Side-chain replacements in a nanobody against an FHA domain-containing protein

The target is an FHA domain-containing protein from an uncultured Acetatifactor species.

Target sequence: MEDLEQPSLSVGKKKGEVDLVLQDASVSRMHARITNEEGDAYLEDLNSTNGTFQNGQRMRPYEKKKLAEGDEIRFGKVVFIFR

Starting nanobody, numbered sequentially along the chain: QVQLVESGGGLVQAGGSLRLSCAASGRTSSAYMMGWFRQAQGKEREFVATIFRKIGLVYYTNSVKGRFTISRDDATNTVYLQMNSLKPEDTAIYYCAANTKKKFDINELPAIAHYWGQGTQVTVSS

Computed backbone of the complex, before any changes:
């Protein structure tokens, strides 16, 4: 069963409470979530203190936005690329 | 089980480029993360780049940002590391790694990898 598609990934600082742990002072306990919906990936900020950014633009709390190839995603100060 | 085989290493002059490949076989659908680590002689193995296969997130160590690009080909279960603007400091054995756990801590990546390739030598001369 573990070889099935992962429909969501929670991101945050608190080990044991999220799927992807980022141990950085700028990251909230429950910072953001990425979900797969019908083959598309969506990014959602979970009212983070220092923000979730897509290509340098700060997302509004609980705003859910579609990710595109090459997007830069930043959780606080921690940077990822979406491919 | 997952098996990983690296290729593409070699000797190159500073400023040059190399492309590493990592072919995965076995139960590859359970490998949620694949990535690259490197170990220079006399040093600890260190993280280089990773891709979270199902979500499409990519993360790089700071020293390689802008120079290295990790990518994947899901049809062939292969992950690539395109290495540009190579420096003598990039000289190391490069290892492909995979993790089959769905939960992980980015700060603990070296300790959480379940499967490792045999490594490919990259040597950058000045």
């Amino acid at each position: 069963m573990e070889d099935l598609e992962q429909p969501s990934l929670s991101v945050g600082k608190k080990k044991g409470e999220v799927d992807l742990v980022l141990q950085d002072a700028s990251v909230s306990r429950m910072h953001a979530r990425i979900t797969n919906e019908e083959g598309d990936a969506y990014l959602e900020d979970l009212n983070s203190t220092n923000g979730t950014f897509q290509n340098g633009q700060r997302m509004r709390p609980y705003e859910k936005k579609k990710l595109a190839e090459g997007d830069e995603i930043r959780f606080g100060k921690v940077v990822f690329i979406f491919r | 089980q997952v098996q990983l085989v690296e290729s593409g290493g070699g000797l190159v002059q500073a400023g040059g480029s190399l492309r590493l490949s990592c072919a995965a076989s076995g139960r590859t659908s359970s490998a949620y993360m694949m990535g690259w680590f490197r170990q220079a002689q006399g040093k600890e193995r260190e993280f280089v780049a990773t891709i979270f296969r199902k979500i499409g997130l990519v993360y790089y160590t700071n020293s390689v940002k802008g120079r290295f690009t990790i990518s994947r080909d899901d049809a062939t279960n292969t992950v690539y590391l395109q290495m540009n603007s190579l420096k003598p400091e990039d000289t190391a054995i490069y290892y492909c790694a995979a993790n089959t756990k769905k939960k992980f801590d980015i700060n603990e990546l070296p300790a959480i990898a379940h499967y490792w390739g045999q490594g490919t030598q990259v040597t950058v001369s000045s």

Every complex here is a model, and every binding outcome is predicted from it rather than measured.

Step 1 makes the replacements S29Q, G56D, L57R and K102E. In the binder's CDR2 loop, Gly56 forms a backbone hydrogen bond with target Arg83, and Leu57 rests against target Ile34 and Phe80. Ser29 and Lys102 only graze the target. The variant ranks far worse, and the model cannot place it reliably. One plausible cause is the charged arginine at a hydrophobic contact.

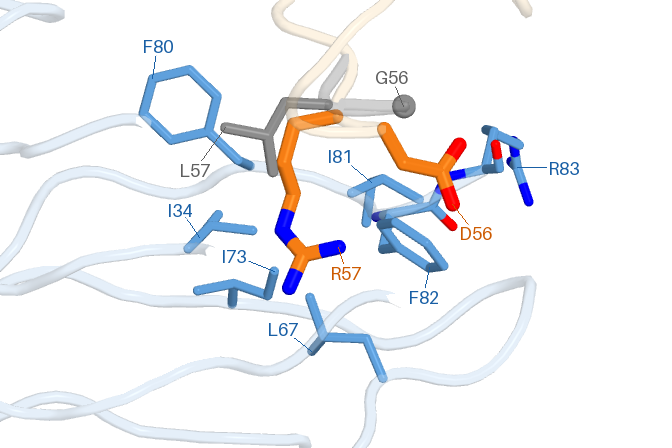
L57R and G56D overlaid on the earlier pose, with old side chains gray, new ones orange and target residues, including Ile34, Phe80 and Arg83, blue. These views use one predicted model apiece and draw its polar contacts as dashes; the text goes by what most predictions agree on, which may be fewer bonds.

Step 2 tries L57Y, Y59D and F104Y on the starting design. Binder Leu57 and Tyr59 both touch target Phe80, while Phe104 in CDR3 lies against target Leu20 and pairs its backbone with Asp19 and Val21. Predicted affinity is far lower. No dependable pose emerges, so a loss of hydrophobic fit around Phe80 is only a guess.

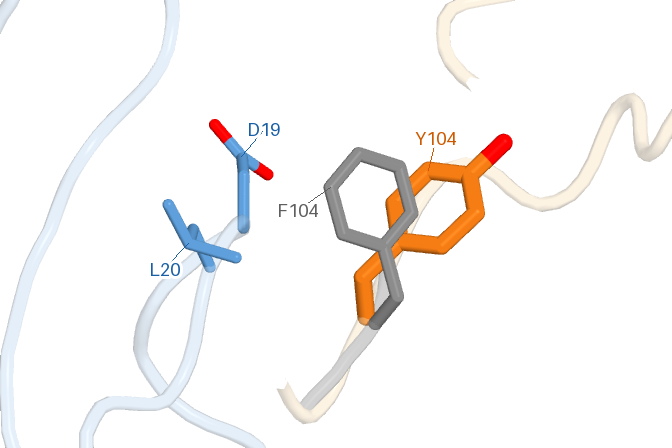
F104Y beside target Asp19 and Leu20.

Step 3 combines F52G, G56W and V58M. Binder Phe52 touches target Leu20, Gly56 bonds to Arg83, and Val58 lies across Ile81 and Arg83. The modelled interface deteriorates. Trp56 and Met58 keep their backbone bonds, but Gly52 leaves Leu20, and binder Arg72 loses its hydrogen bond to target Arg83. Added bulk nearby apparently cannot make up for the missing ring.

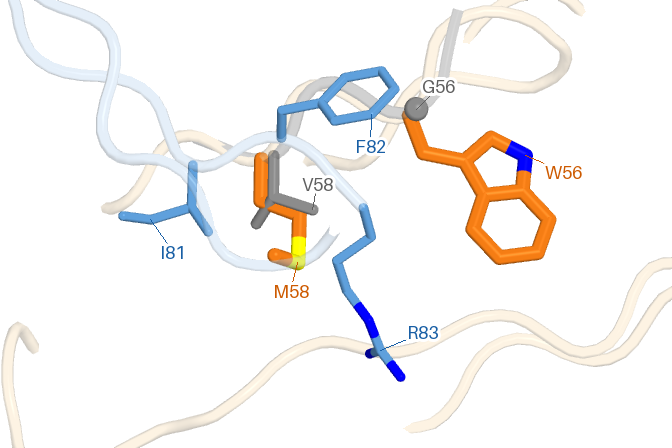
V58M and G56W along target Ile81, Phe82 and Arg83.

Step 4 brings G56R, Y59G and K103E, at positions that contact target Arg83, Phe80 and Asp19, respectively. The modelled interaction gets weaker. Arg56 leans on target Phe82 and Arg83, and Glu103 bonds to the backbone of target Gly16, but Gly59 hardly reaches Phe80 and the bond from binder Arg72 disappears. Removing the tyrosine ring from a hydrophobic surface is a likely cost.

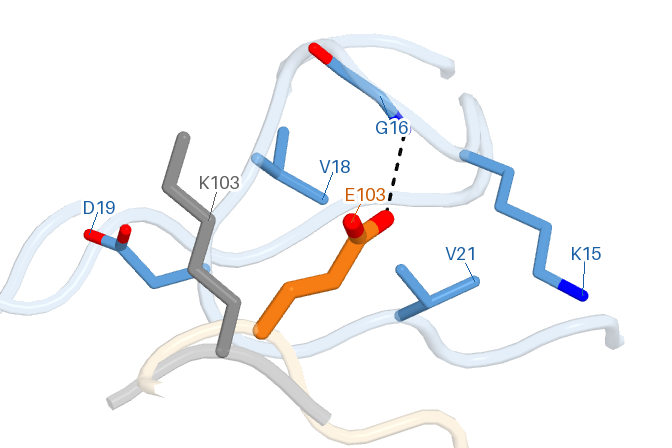
K103E near target Lys15, Gly16 and Asp19.

Step 5 introduces S30H, Y32R and K103N. Binder Ser30 has no lasting contact, Tyr32 brushes target Leu4 and Gln6, and Lys103 lies against Asp19. Predicted affinity is essentially unchanged, and the starting design stays. Arg32 gains a salt bridge to target Asp19 and a bond to the Ser8 backbone, while Asn103 mostly withdraws. Gain and loss may cancel.

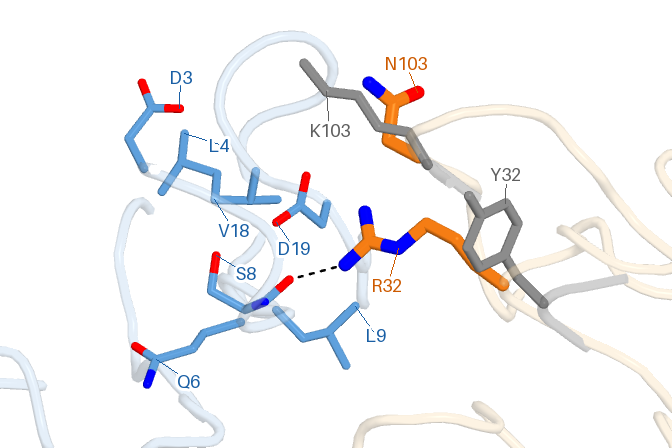
Y32R and K103N with target Gln6, Ser8 and Asp19.

Step 6 tests R27D, S30V and Y59N. Of the old residues, only Tyr59 steadily touches the target, at Phe80. This design ranks worse. Asn59 still meets Phe80 and bonds to the backbone of target Val79, and binder Lys103 gains a salt bridge to Asp19, but binder Arg72 loses its bond. A small amide is probably a poor substitute for an aromatic ring here.

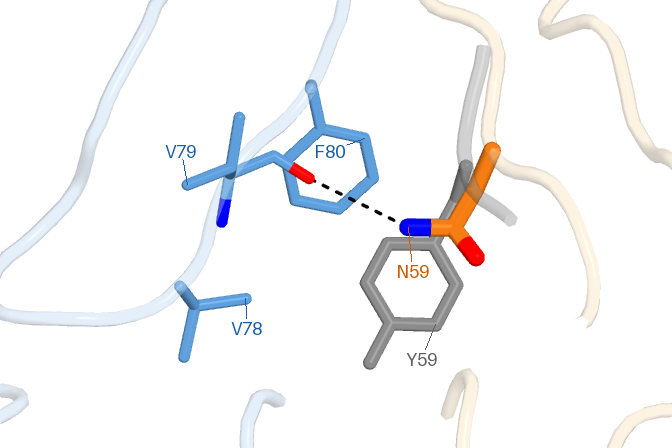
Y59N facing target Val78, Val79 and Phe80.

Step 7 makes R27K, S29A, Y32V and I106D. The three CDR1 residues touch little or nothing, whereas Ile106 sits against target Leu22 and Phe80 and pairs its backbone with Val21. Predicted affinity is lower. Asp106 keeps that pairing but leaves Phe80, and binder Asn107 loses its bond to target Gln23. Carboxylates are costly to strip of water, which may explain the poor fit among hydrophobic neighbours.

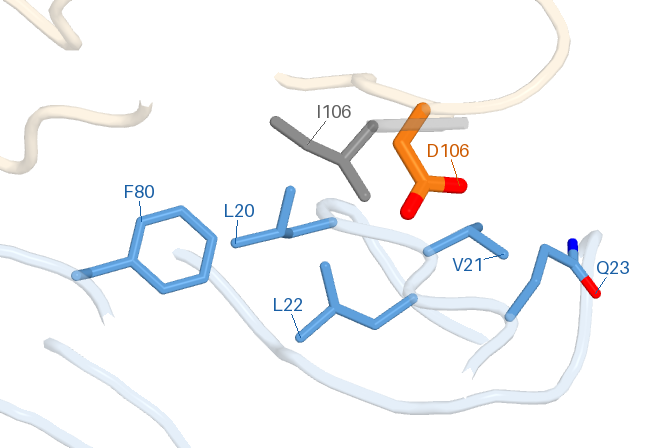
I106D among target Val21, Leu22 and Phe80.

Step 8 combines K54R, V58T and K103E. Binder Lys54 skims target Gln6 and Asn36, Val58 covers Ile81 and Arg83, and Lys103 touches Asp19. The modelled interaction gets stronger, making this the best design so far, and all three replacements carry forward. The Arg54 backbone bonds to target Asn36, and Thr58 adds a side-chain bond to the Ile81 backbone. Glu103 bonds to target Gly16 and lies against Lys15 and Val21. Binder Thr69 now touches target Arg83, while binder Arg72 lets go. Threonine may help by adding a hydroxyl to valine's branched shape, but no replacement can be credited alone, and K103E also appears in step 4.

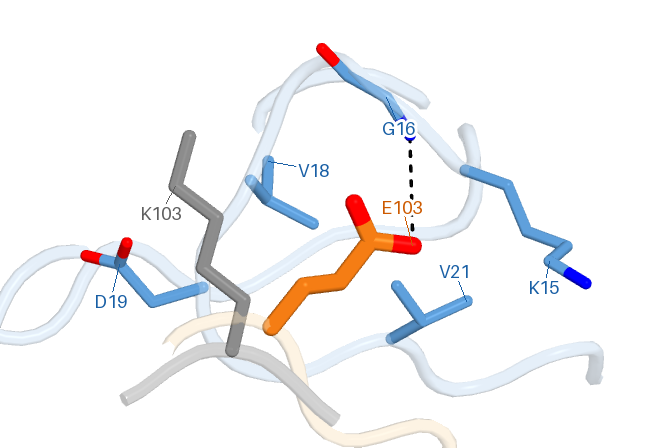
K103E with target Lys15, Gly16 and Val21.

Step 9 applies L57F, Y59T and I106M to this new design. All three old side chains converge on target Phe80. The modelled interface deteriorates. Phe57 spreads onto target Leu20, Phe75 and Phe82, but Thr59 and Met106 lose Phe80, and the backbone bond from position 106 to target Val21 goes. Broader contact at one position seemingly cannot repay a loosened CDR3.

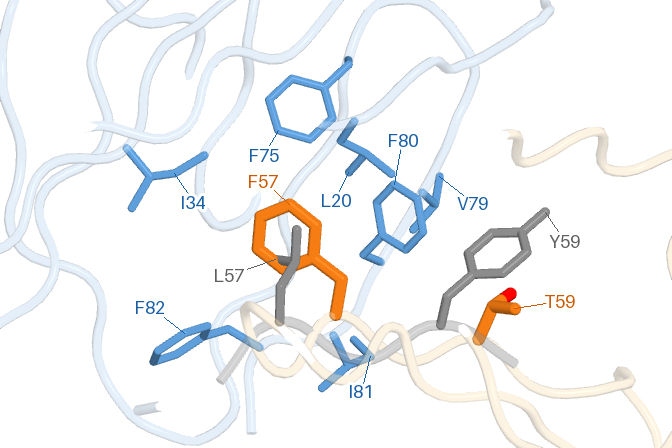
L57F and Y59T near target Ile34, Phe75, Phe80 and Phe82.

Step 10 tries R54M, Y59K, D105E and E108Q. Binder Arg54 bonds to target Asn36, Tyr59 covers Val79 and Phe80, Asp105 bonds to Gln23, and Glu108 forms a salt bridge with Lys15. The result ranks far worse. Glu105 takes over the salt bridge, but the bonds from positions 54 and 105 to Asn36 and Gln23 vanish, and binder Ile106 leaves Phe80. The charge of Lys59 beside that target ring may add to the cost.

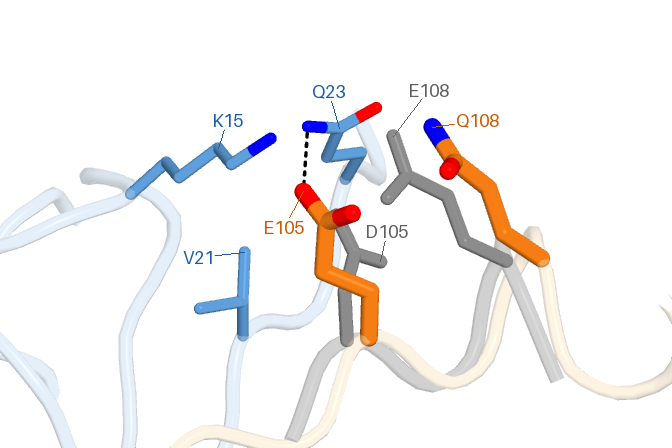
D105E and E108Q with target Lys15, Val21 and Gln23.

Step 11 introduces G56S, K102N, D105E and I106L. Binder Gly56 and Ile106 make backbone bonds with target Arg83 and Val21, Lys102 has a salt bridge to Glu5, and Asp105 bonds to Gln23. The modelled interaction weakens. Ser56 keeps its backbone bond, but CDR3 rearranges: Asn102 now pairs with target Val21, and binder Phe104 takes over Leu22 and Phe80 as Leu106 moves to target Val78. The loop's alignment may depend on side-chain shape as well as hydrophobicity.

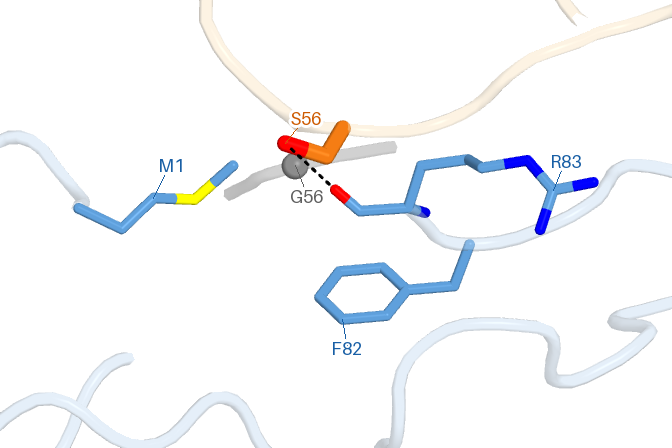
G56S next to target Phe82 and Arg83.

Step 12 makes R53L, F104L, A111K and I112E. Only Phe104 has steady contacts, through its backbone to target Asp19 and Val21. Predicted affinity is higher, and all four replacements join the best design so far. Leu104 preserves the pairing and binder Ile106 gains target Leu20, although binder Glu108 loses its salt bridge. The smaller leucine may leave Ile106 more room. The other three positions stay off the target, so contacts cannot explain any share they have.

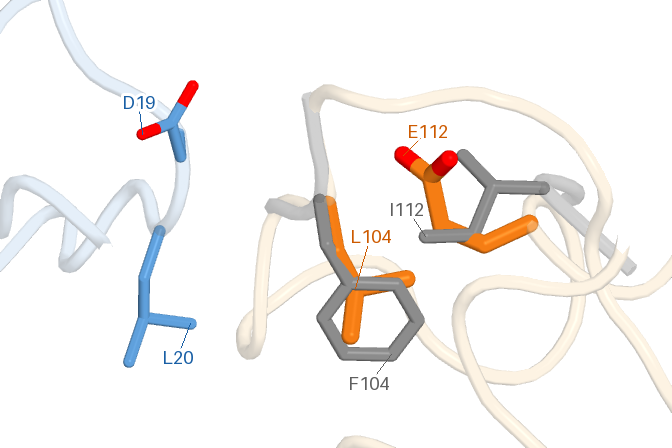
F104L and I112E, with target Asp19 and Leu20.

Step 13 tests Y32K, M33T, T58E and E103A. Binder Tyr32 and Met33 have no stable partners, while the Thr58 and Glu103 side chains bond to the target backbone at Ile81 and Gly16. The variant ranks worse. Glu58 gains a salt bridge to target Arg83, but both side-chain bonds are gone, and binder Tyr60 and Thr69 leave Ile81 and Arg83. The new charge pair is probably worth less than what it displaces.

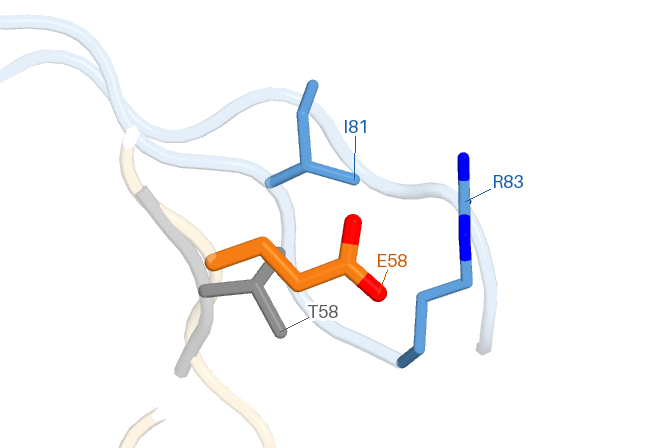
T58E beside target Ile81 and Arg83.

Step 14 brings Y32W, I55M, L57F and D105M. Binder Tyr32 is unengaged, Ile55 and Leu57 share target Ile34, and Asp105 bonds to Gln23. The modelled interaction gets much weaker. Met55 extends to target Pro7 and Leu9, and Phe57 to Leu67, Ile73, Phe75 and Phe82. However, Met105 lacks the Gln23 bond, and binder Arg54 releases Asn36. The extra contacts may reflect crowding more than good fit.

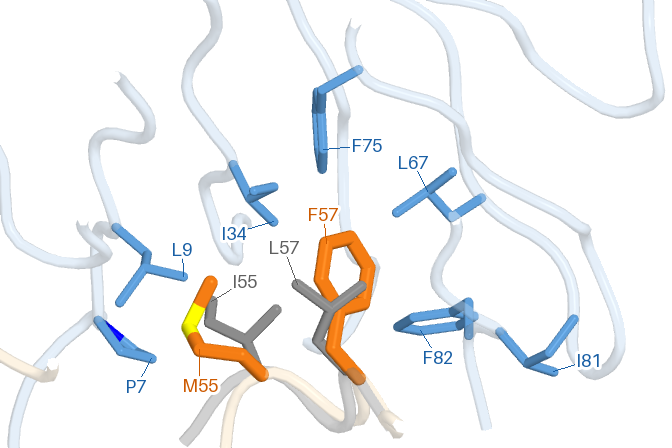
L57F and I55M among target Leu9, Ile34, Phe75 and Phe82.

Step 15 combines Y32I, L104N, D105Y and I106V. Tyr32 has no steady contact, while binder residues 104 to 106 run along the target from Asp19 to Gln23. The modelled interface deteriorates. Tyr105 takes the backbone bonds that Leu104 made, and binder Asn107 occupies Ile106's place on target Leu22 and Phe80. The loop appears to slip by one residue, putting a polar side chain on a hydrophobic patch.

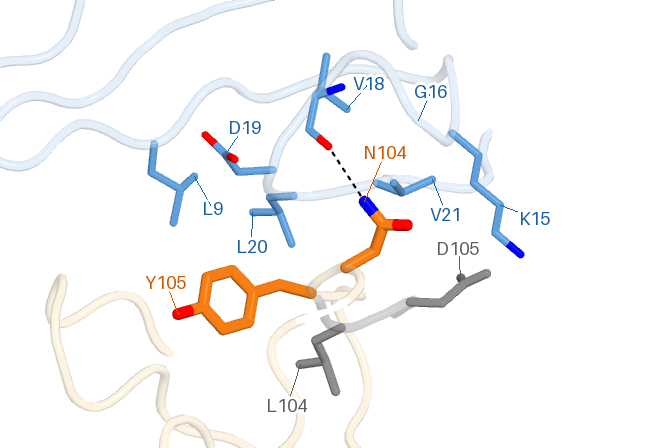
D105Y and L104N near target Asp19, Leu20 and Val21, with the old binder overlaid on the new pose.

Step 16 tries R54K, T58R and Y59N. The old residues engage target Asn36, Ile81 and Phe80, respectively. Predicted affinity is much lower. Arg58 and Asn59 bond to the target backbone at Arg83 and Val79, but Lys54 disengages, and binder Tyr60, Thr69 and Ile106 lose contacts. Positive charge next to target Arg83 may compound the loss of the tyrosine ring.

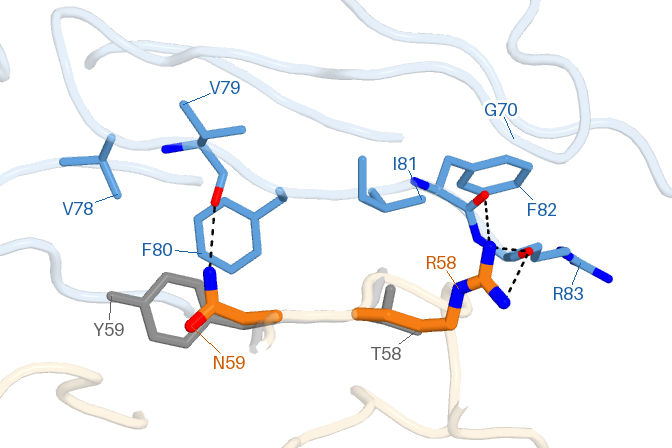
T58R and Y59N along target Val79, Phe80, Ile81 and Arg83.

Step 17 makes G56A, T58Q, K102R and D105T. Binder Gly56, Thr58 and Asp105 bond to target Arg83, Ile81 and Gln23, while Lys102 brushes Gln6 and Asp19. The design ranks worse. Arg102 gains a salt bridge to target Asp19 and bonds to Gln6 and Ser8, and Ala56 touches target Phe82. Yet the side-chain bonds to Ile81 and Gln23 disappear, along with contacts from binder Arg54, Tyr60 and Thr69, and these losses presumably weigh more.

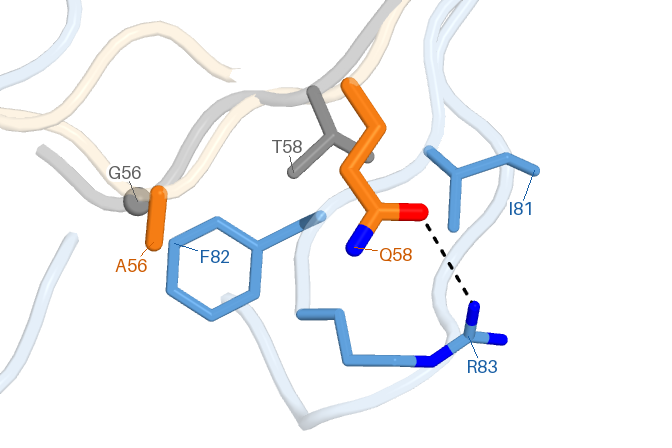
T58Q and G56A with target Ile81, Phe82 and Arg83.

Step 18 introduces F52R, G56D and E103F. Binder Phe52 rests on target Leu20, Gly56 pairs with Arg83, and Glu103 contacts Gly16 and Val21. The modelled interaction gets weaker. Asp56 retains the pairing, but Arg52 shifts to target Leu9 and Phe103 finds no stable partner. The likely costs are the lost hydrophobic contact and a ring that cannot reproduce glutamate's hydrogen bond.

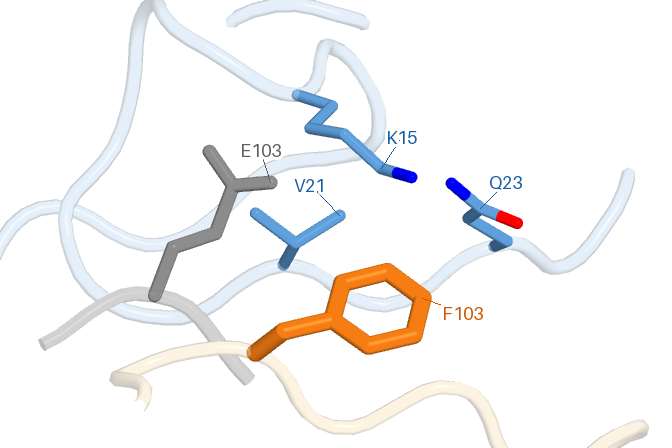
E103F with target Lys15, Val21 and Gln23, the old binder overlaid on the new pose.

The overall best is the design from step 12, carrying R53L, K54R, V58T, K103E, F104L, A111K and I112E. It ranks far better than the start, and its interface is confidently predicted.

Final sequence: QVQLVESGGGLVQAGGSLRLSCAASGRTSSAYMMGWFRQAQGKEREFVATIFLRIGLTYYTNSVKGRFTISRDDATNTVYLQMNSLKPEDTAIYYCAANTKKELDINELPKEAHYWGQGTQVTVSS

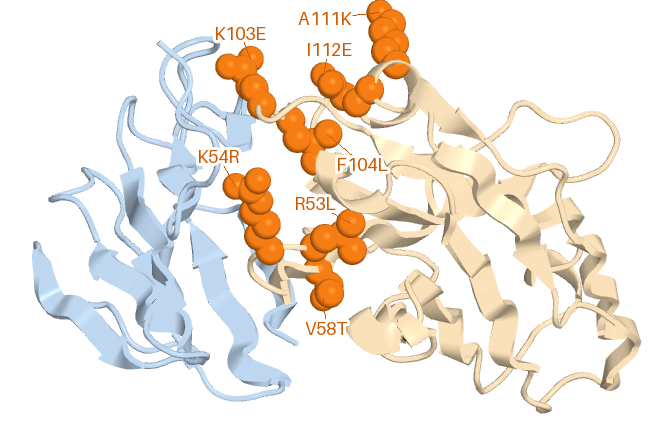
The final complex, with the target pale blue, the binder pale orange and side chains that differ from the start as orange spheres.

The predictions favor a binder that pairs its backbone with two stretches of the target: binder positions 56 and 58 with target Arg83 and Ile81, and positions 104 and 106 with Asp19 and Val21. Around these bonds they favor hydrophobic side chains, with binder Phe52 on target Leu20, Ile55 and Leu57 on Ile34, and Leu57, Tyr59 and Ile106 around Phe80. Leucine suffices at 104. The preferred polar contacts run from binder Thr58 and Glu103 to the target backbone, from Asp105 and Asn107 to target Gln23, and from the Arg54 backbone to target Asn36.

The predictions disfavor charge against target Phe80, larger residues at binder positions 56 to 58, and changes that shift CDR3 out of alignment. Every variant replacing binder Gly56, Leu57, Tyr59, Asp105 or Ile106 ranks worse, though always alongside other replacements. Extra contacts and salt bridges do not by themselves raise predicted affinity, and the favored designs keep both the backbone pairing and the hydrophobic fit.